The target was a helix-turn-helix transcriptional regulator from Herbaspirillum.

Target sequence: MDSHKIAIGQRLRMIRLRMGISQNLFARALNTAPNHICQIERGRCVPGSRLLCLMREQFGIDITWLLSGHSASTSSSLLKREIAALVADYDRADANGKAFLIYTASFLAEGKEQKPGTIPTKKTGR

Starting nanobody: QVQLVESGGGLVQVGGSLRLSCVVSGSTSEILIDGWYRQAPGKRREMVADIIRNGIEEYAGSVKGRFTISRDNAKKTSYLQMNNVKPEDTGVYYCRLFEYGLYWGQGTQVTVSS

Co-folded model of the target and the binder:
Amino acid sequence: MDSHKIAIGQRLRMIRLRMGISQNLFARALNTAPNHICQIERGRCVPGSRLLCLMREQFGIDITWLLSGHSASTSSSLLKREIAALVADYDRADANGKAFLIYTASFLAEGKEQKPGTIPTKKTGR
Amino acid sequence: QVQLVESGGGLVQVGGSLRLSCVVSGSTSEILIDGWYRQAPGKRREMVADIIRNGIEEYAGSVKGRFTISRDNAKKTSYLQMNNVKPEDTGVYYCRLFEYGLYWGQGTQVTVSS
Repeated sequence: MDSHKIAIGQRLRMIRLRMGISQNLFARALNTAPNHICQIERGRCVPGSRLLCLMREQFGIDITWLLSGHSASTSSSLLKREIAALVADYDRADANGKAFLIYTASFLAEGKEQKPGTIPTKKTGR
Repeated sequence: QVQLVESGGGLVQVGGSLRLSCVVSGSTSEILIDGWYRQAPGKRREMVADIIRNGIEEYAGSVKGRFTISRDNAKKTSYLQMNNVKPEDTGVYYCRLFEYGLYWGQGTQVTVSS
């Protein structure tokens, strides 16, 4: 119990320090008191659901990682940024550009050499 | 790549005003935090002002009421308006931003003459 709360608090402190902001500013951005943030970071309590939603919405914090120490495979903030950037480029392109982007992505995905990212038992031929 | 270009530094008389600018280029995502930090000779870099994308601001106690941070999202530019400057405001002023990581400018010198 206490070790779980301590781990969450340590991860939240790490996130806040990585952003380079004070507990006061962080709390104000999350519509809560600085003492509440302090208590969470010290492992005295856990963030409630409302606070977790604000953390995600205001700062893009990976809530799964915050609570468990493990990233969700499809909700990584880095992946979301790359996809968001690609969508923005697509939205700005004209009809020919959109078609080219879709074609190129499909072509590259089909033609890509299988890269070992794990220890596979079987290599997919291409 | 993300680049920050500071401008507006220089010499200013005690009691005077100066406006610093920081233009961000190469950013492909929404900037979450803009800030200004300063470093006097022989001292650690200290926060001067921060602004969150939702408009919430924080200031160091020593500059509150005299300095104002602001942001123009369309121009991807942050500003530090320095009014009623004091000799202790002398130092190198750095802009910084947080997008997916923390990025710093190269710094601009502000010198307050007495």

Every structure and every effect on binding described here came from a computer prediction, and none was measured.

The first mutant was F98->Q + E99->Y, in the nanobody's CDR3. F98 had rested against the target's R18 and M19, while E99 had no steady partner. The pair came out far behind in the prediction, with no reliable placement on the target. Losing the aromatic ring may have removed a useful packing surface, though either swap could have been responsible.

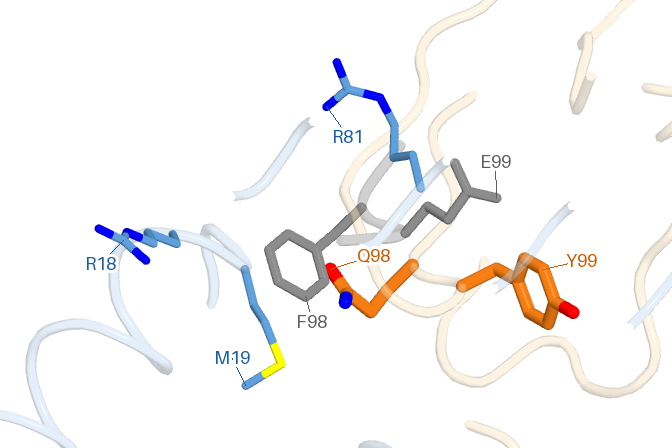
F98->Q + E99->Y near target R18, M19 and R81, with old side chains in gray, new ones in orange and target residues in blue. Each close-up shows one of several predicted models, with close polar atoms joined by dashes; the discussion ignores those that don't recur across predictions.

D50->M replaced a CDR2 aspartate that lay against the target's L25. This swap was expected to hurt, and the binding position became uncertain. Methionine looks like a natural partner for leucine, but perhaps the site needed aspartate's shortness or charge.

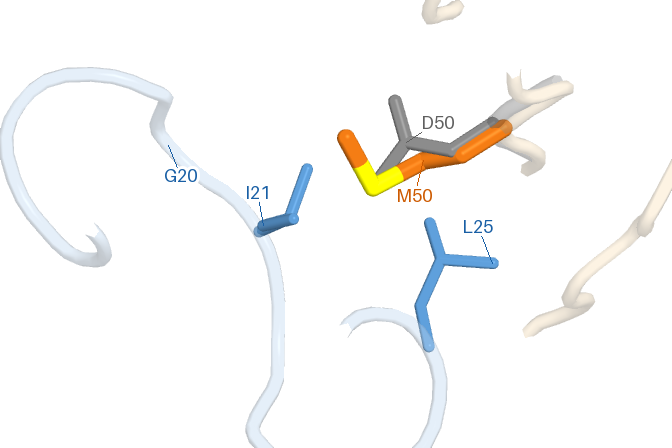
D50->M, overlaid on the earlier pose beside target G20, I21 and L25.

E58->K reversed the charge of a CDR2 glutamate that hydrogen-bonded to the target's S22 and N24 and touched its L25. The mutant fell far behind in the prediction, and no dependable complex emerged. Glutamate's side chain accepts hydrogen bonds and lysine's cannot, which probably mattered here.

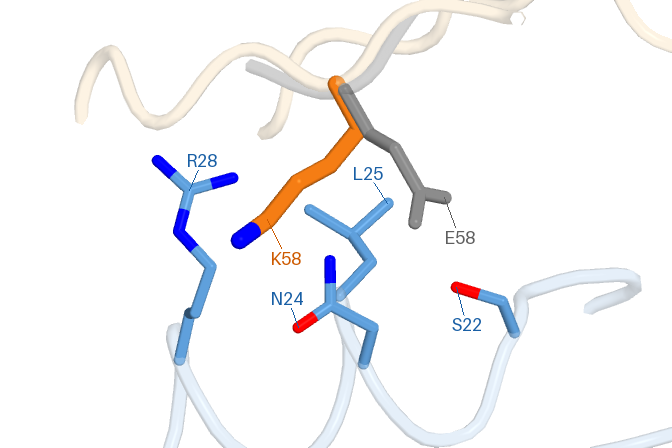
E58->K, overlaid on the earlier pose near target S22, N24, L25 and R28.

L32->T + R53->K changed a CDR1 leucine touching the target's F59 and a CDR2 arginine bonded to the backbone of target E57. The prediction was about level, so the starting design remained the incumbent. Threonine still met F59, and lysine kept the hydrogen bond while leaning on target Q58, so both apparently covered the old roles.

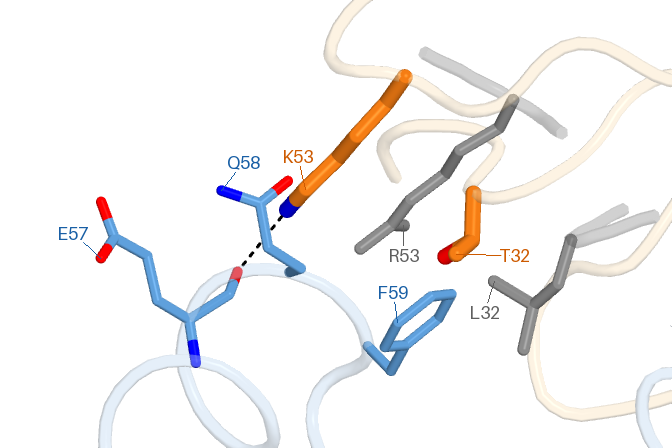
L32->T + R53->K with target E57, Q58 and F59.

L32->I + E57->T paired another swap beside target F59 with one at the nanobody's own E57, whose backbone hydrogen-bonded to target R28. This mutant came out ahead in the prediction and became the incumbent. Both contacts survived, while the nanobody's Y100 lost its hold on target R81. These contacts did not explain the gain, and neither swap could be credited alone.

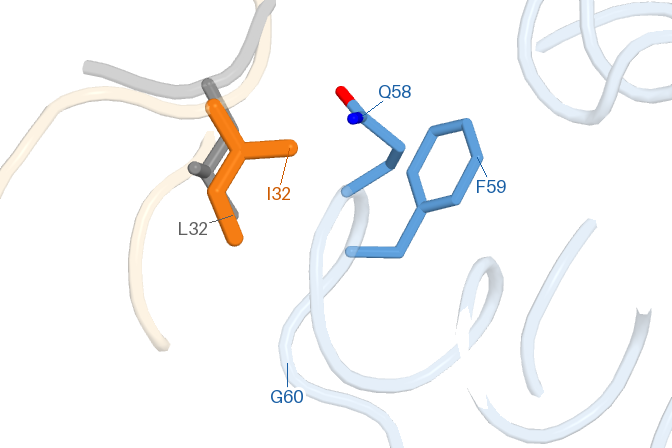
L32->I beside target Q58, F59 and G60.

T57->W put a large ring where the new threonine held that backbone bond to target R28. It was expected to hurt badly, and the nanobody no longer docked convincingly. A backbone bond needs no particular side chain, but tryptophan's bulk may have disturbed the loop presenting it.

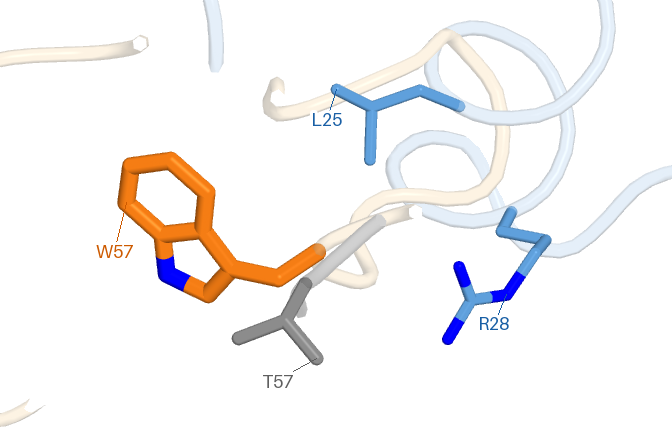
T57->W, overlaid on the earlier pose near target L25 and R28.

I32->W + D50->Y + R53->D altered the residues touching, respectively, the target's F59, its L25, and the backbone of its E57 and Q58. The trio landed far behind in the prediction, without a trustworthy pose. The rings may have crowded the interface, and aspartate's side chain cannot donate hydrogen bonds as arginine's does.

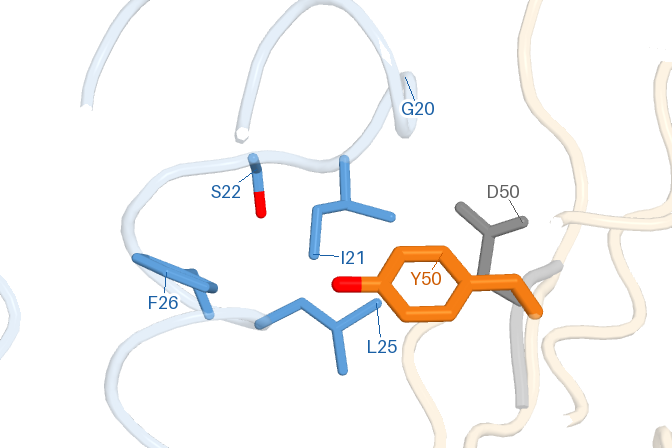
D50->Y, overlaid on the earlier pose among target G20, I21, S22, L25 and F26.

Y100->N shrank a CDR3 tyrosine that, in the incumbent, hydrogen-bonded through its backbone to target R18. The swap was expected to help and was carried forward. Asparagine made no steady contact with the target, so the reason was unclear; possibly the ring had been awkward to accommodate.

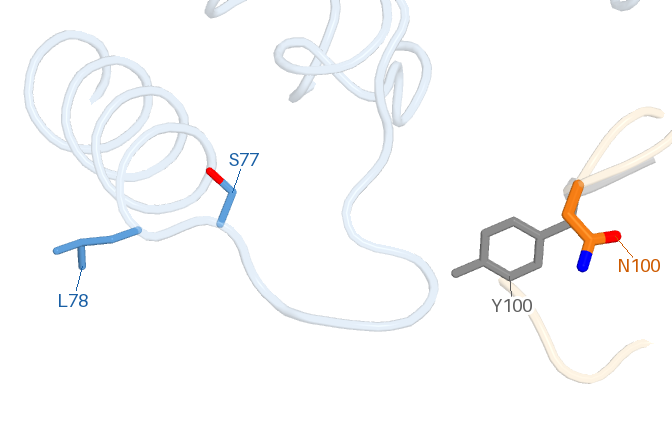
Y100->N near target S77 and L78.

E58->I put a hydrocarbon in place of the glutamate then bonded to target S22 and lying against L25. In the prediction it trailed the incumbent by a wide margin, with no settled binding position. Since a neutral replacement had now suffered as lysine had, the likely common cause was loss of the carboxylate and its hydrogen bonding.

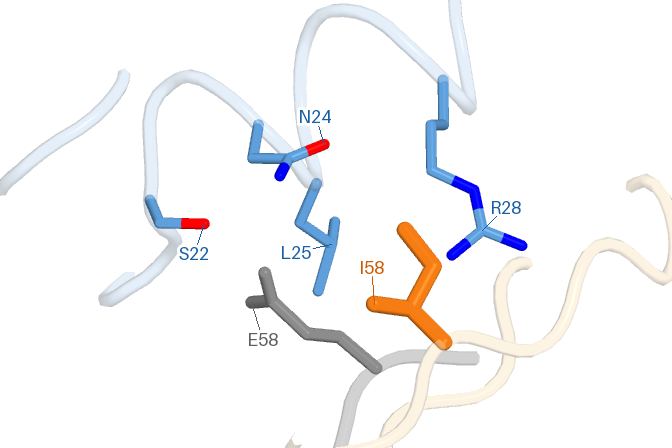
E58->I with target S22, N24, L25 and R28.

R53->Y + I56->D removed the arginine bonded to the backbone of target E57 and Q58, along with a CDR2 isoleucine resting on target R28. Together they were expected to hurt severely, and the complex could not be modelled with confidence. Aspartate might seem a good match for R28, but lost packing or lost hydrogen bonds may have outweighed any attraction.

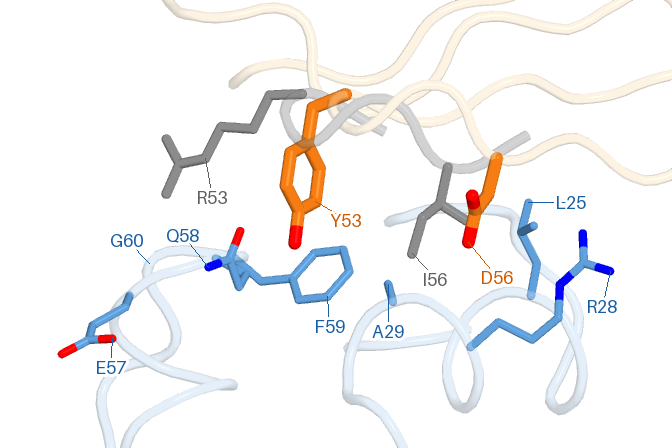
R53->Y + I56->D near target L25, R28, A29, E57 and Q58.

I52->V + F98->Y trimmed a CDR2 residue nestled among the target's L25, A29 and F59, and added a hydroxyl to the ring on its R18 and M19. The pair moved ahead in the prediction and took over as incumbent. Both new residues kept the same partners, suggesting a subtle improvement in fit from one or both.

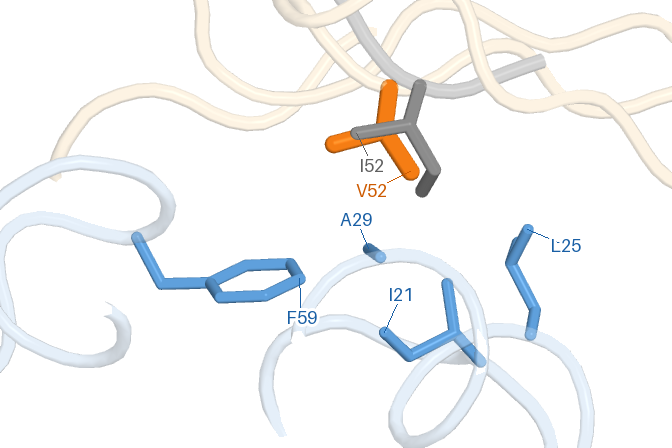
I52->V among target I21, L25, A29 and F59.

V52->L + R96->H + N100->Y enlarged the valine in that hydrophobic patch and changed two CDR3 residues. R96 had hydrogen-bonded to the backbone of target M19 and G20, and N100's backbone by now reached target R18. The mutant finished far behind in the prediction and lacked a credible pose. Histidine may have been too short to replace arginine, though the mutant also undid the favorable swap at 100.

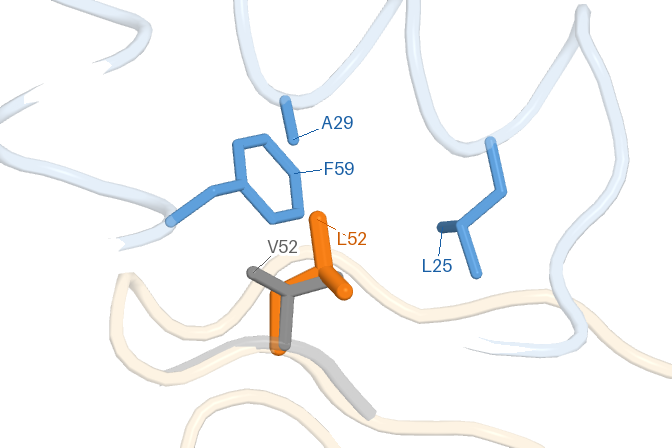
V52->L, overlaid on the earlier pose beside target L25, A29 and F59.

In I56->V + E99->D + L102->M, the old isoleucine lay across the target's L25, R28 and A29, E99 had no steady partner, and L102 grazed target R18. The combination was expected to help, and it became the incumbent. Valine kept the same neighbors, aspartate stayed unengaged, and methionine brushed target R18, M19 and G20. Such small differences left the source of the gain unresolved.

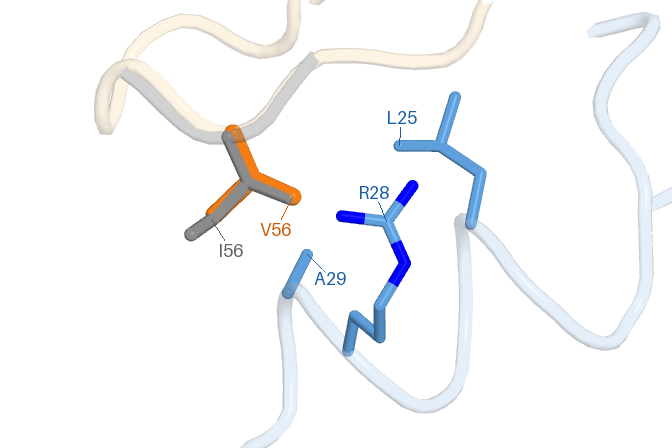
I56->V against target L25, R28 and A29.

S29->I + I32->V + Y98->R changed a CDR1 serine that only skimmed target R126, the isoleucine on target F59, and the ring on target R18 and M19. This one came out far behind in the prediction. V32 still met F59, but R98 kept only M19, and V52 lost target A29. Target R81 gained packing from I29 and a salt bridge from D99, evidently without compensating. A positive charge in place of the ring beside R18 was a plausible culprit.

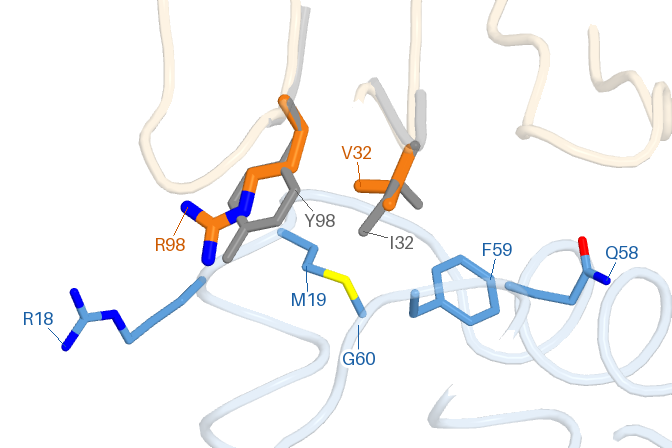
Y98->R + I32->V near target R18, M19 and F59, with the old nanobody overlaid on the new pose.

D50->F + E58->K + R96->Y replaced the aspartate on target L25, the glutamate bonded to target S22 and N24, and the arginine bonded to the backbone of target M19 and G20. The swaps were expected to hurt greatly, and no clear docking arrangement remained. E58->K had done similar damage alone, so little could be learned about the other two.

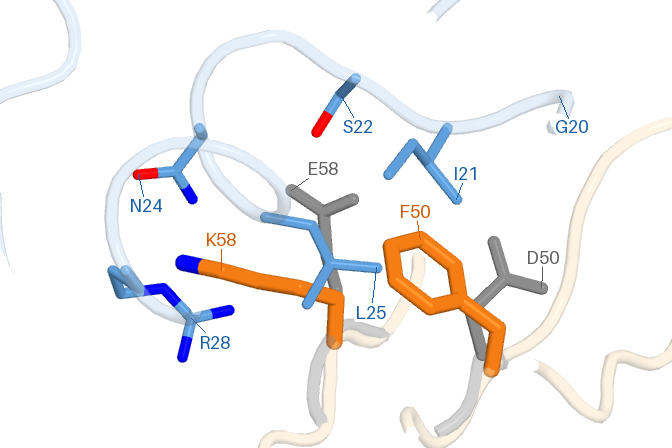
E58->K + D50->F, overlaid on the earlier pose near target G20, S22, N24 and L25.

I33->L + D50->Y changed a CDR1 isoleucine touching the target's M19 and I21, plus the aspartate on its L25. The prediction put this mutant far behind. Tyrosine met target I21 and L25 and bonded to the backbone of G20, and the nanobody's N54 gained a backbone bond to target Q58. However, L33 lost M19, V56 lost L25, and E58 and R96 lost their bonds to target N24 and G20, respectively. The ring seemed to make its contacts at its neighbors' expense.

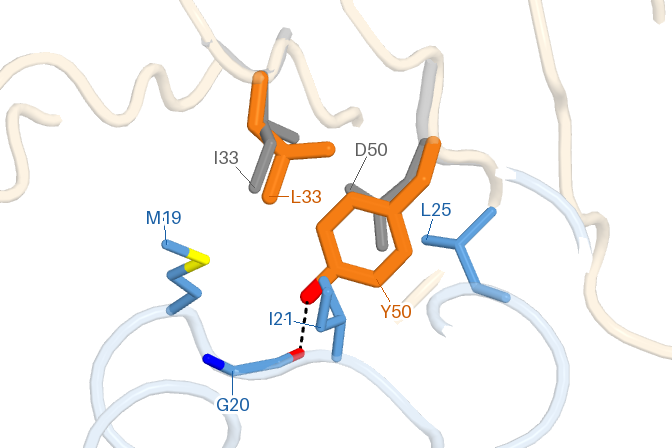
I33->L + D50->Y near target M19, G20, I21 and L25, with the old nanobody overlaid on the new pose.

I33->V shortened the same isoleucine on target M19 and I21. It was expected to make little difference, and the incumbent stayed. Valine held only I21, while V52 lost target A29 and R96 settled against target G20. Touching M19 from this position appeared dispensable.

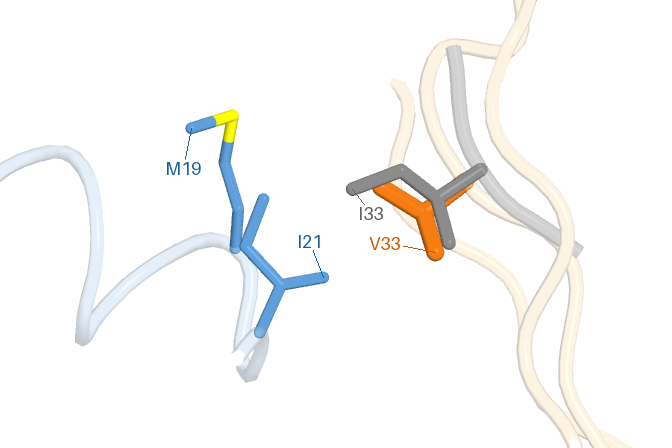
I33->V beside target M19 and I21.

I32->R + I33->V repeated that trim and put a charge in place of the isoleucine on target F59. The pair ran about even in the prediction and was not kept. V33 again touched only target I21, and V52 again lost A29. Arginine still lay against F59, probably using the hydrocarbon stretch of its side chain.

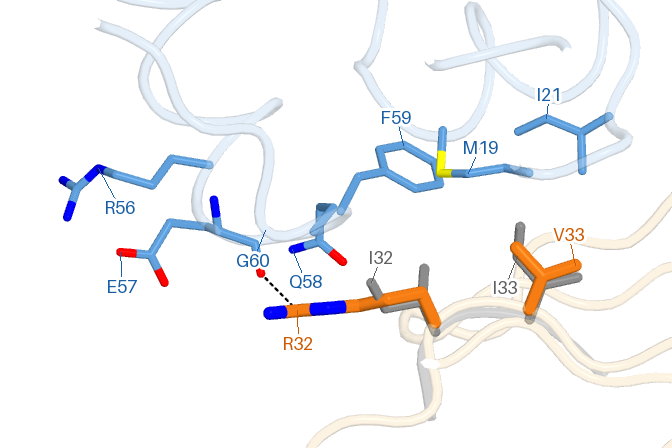
I32->R + I33->V near target M19, I21, Q58 and F59.

The best design carried L32->I + I52->V + I56->V + E57->T + F98->Y + E99->D + Y100->N + L102->M. It came out far ahead of the start in the prediction, with a confidently modelled interface.

Final nanobody: QVQLVESGGGLVQVGGSLRLSCVVSGSTSEIIIDGWYRQAPGKRREMVADIVRNGVTEYAGSVKGRFTISRDNAKKTSYLQMNNVKPEDTGVYYCRLYDNGMYWGQGTQVTVSS

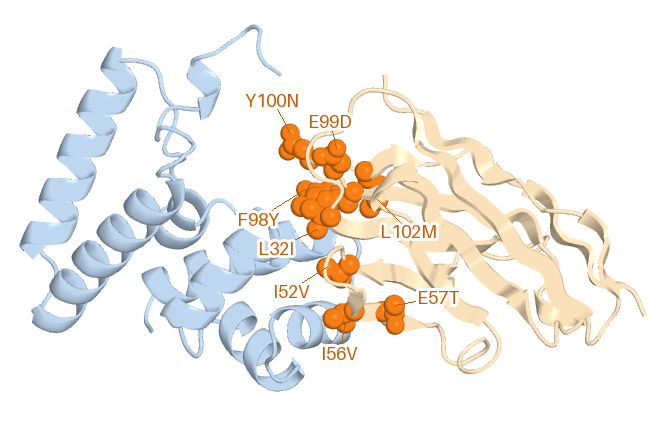
The final complex, with the target in pale blue, the nanobody in pale orange and side chains that differ from the start as orange spheres.

Against this target, the predictions favored compact hydrophobic side chains at nanobody positions 52 and 56, which together covered the target's L25, R28, A29 and F59. Isoleucine or valine suited position 33 beside target I21, and an aromatic ring at 98 suited target R18 and M19. Position 32 was more forgiving, reaching target F59 with quite different side chains, and asparagine was preferred to tyrosine at 100.

Hydrogen bonds framed that packing. The clearest preference was for glutamate at 58, facing target S22 and N24. The nanobody's Y37, R53, N54 and R96 all bonded to the target's backbone, although Y37 and N54 were never varied and the arginines changed only alongside other swaps.

The predictions argued against replacing E58, putting tryptophan at 57 or enlarging D50. Less directly, they discouraged losing the ring at 98, the arginine at 96 or a long, positive hydrogen-bond donor at 53. Overall they favored modest changes of shape that left the polar anchors in place.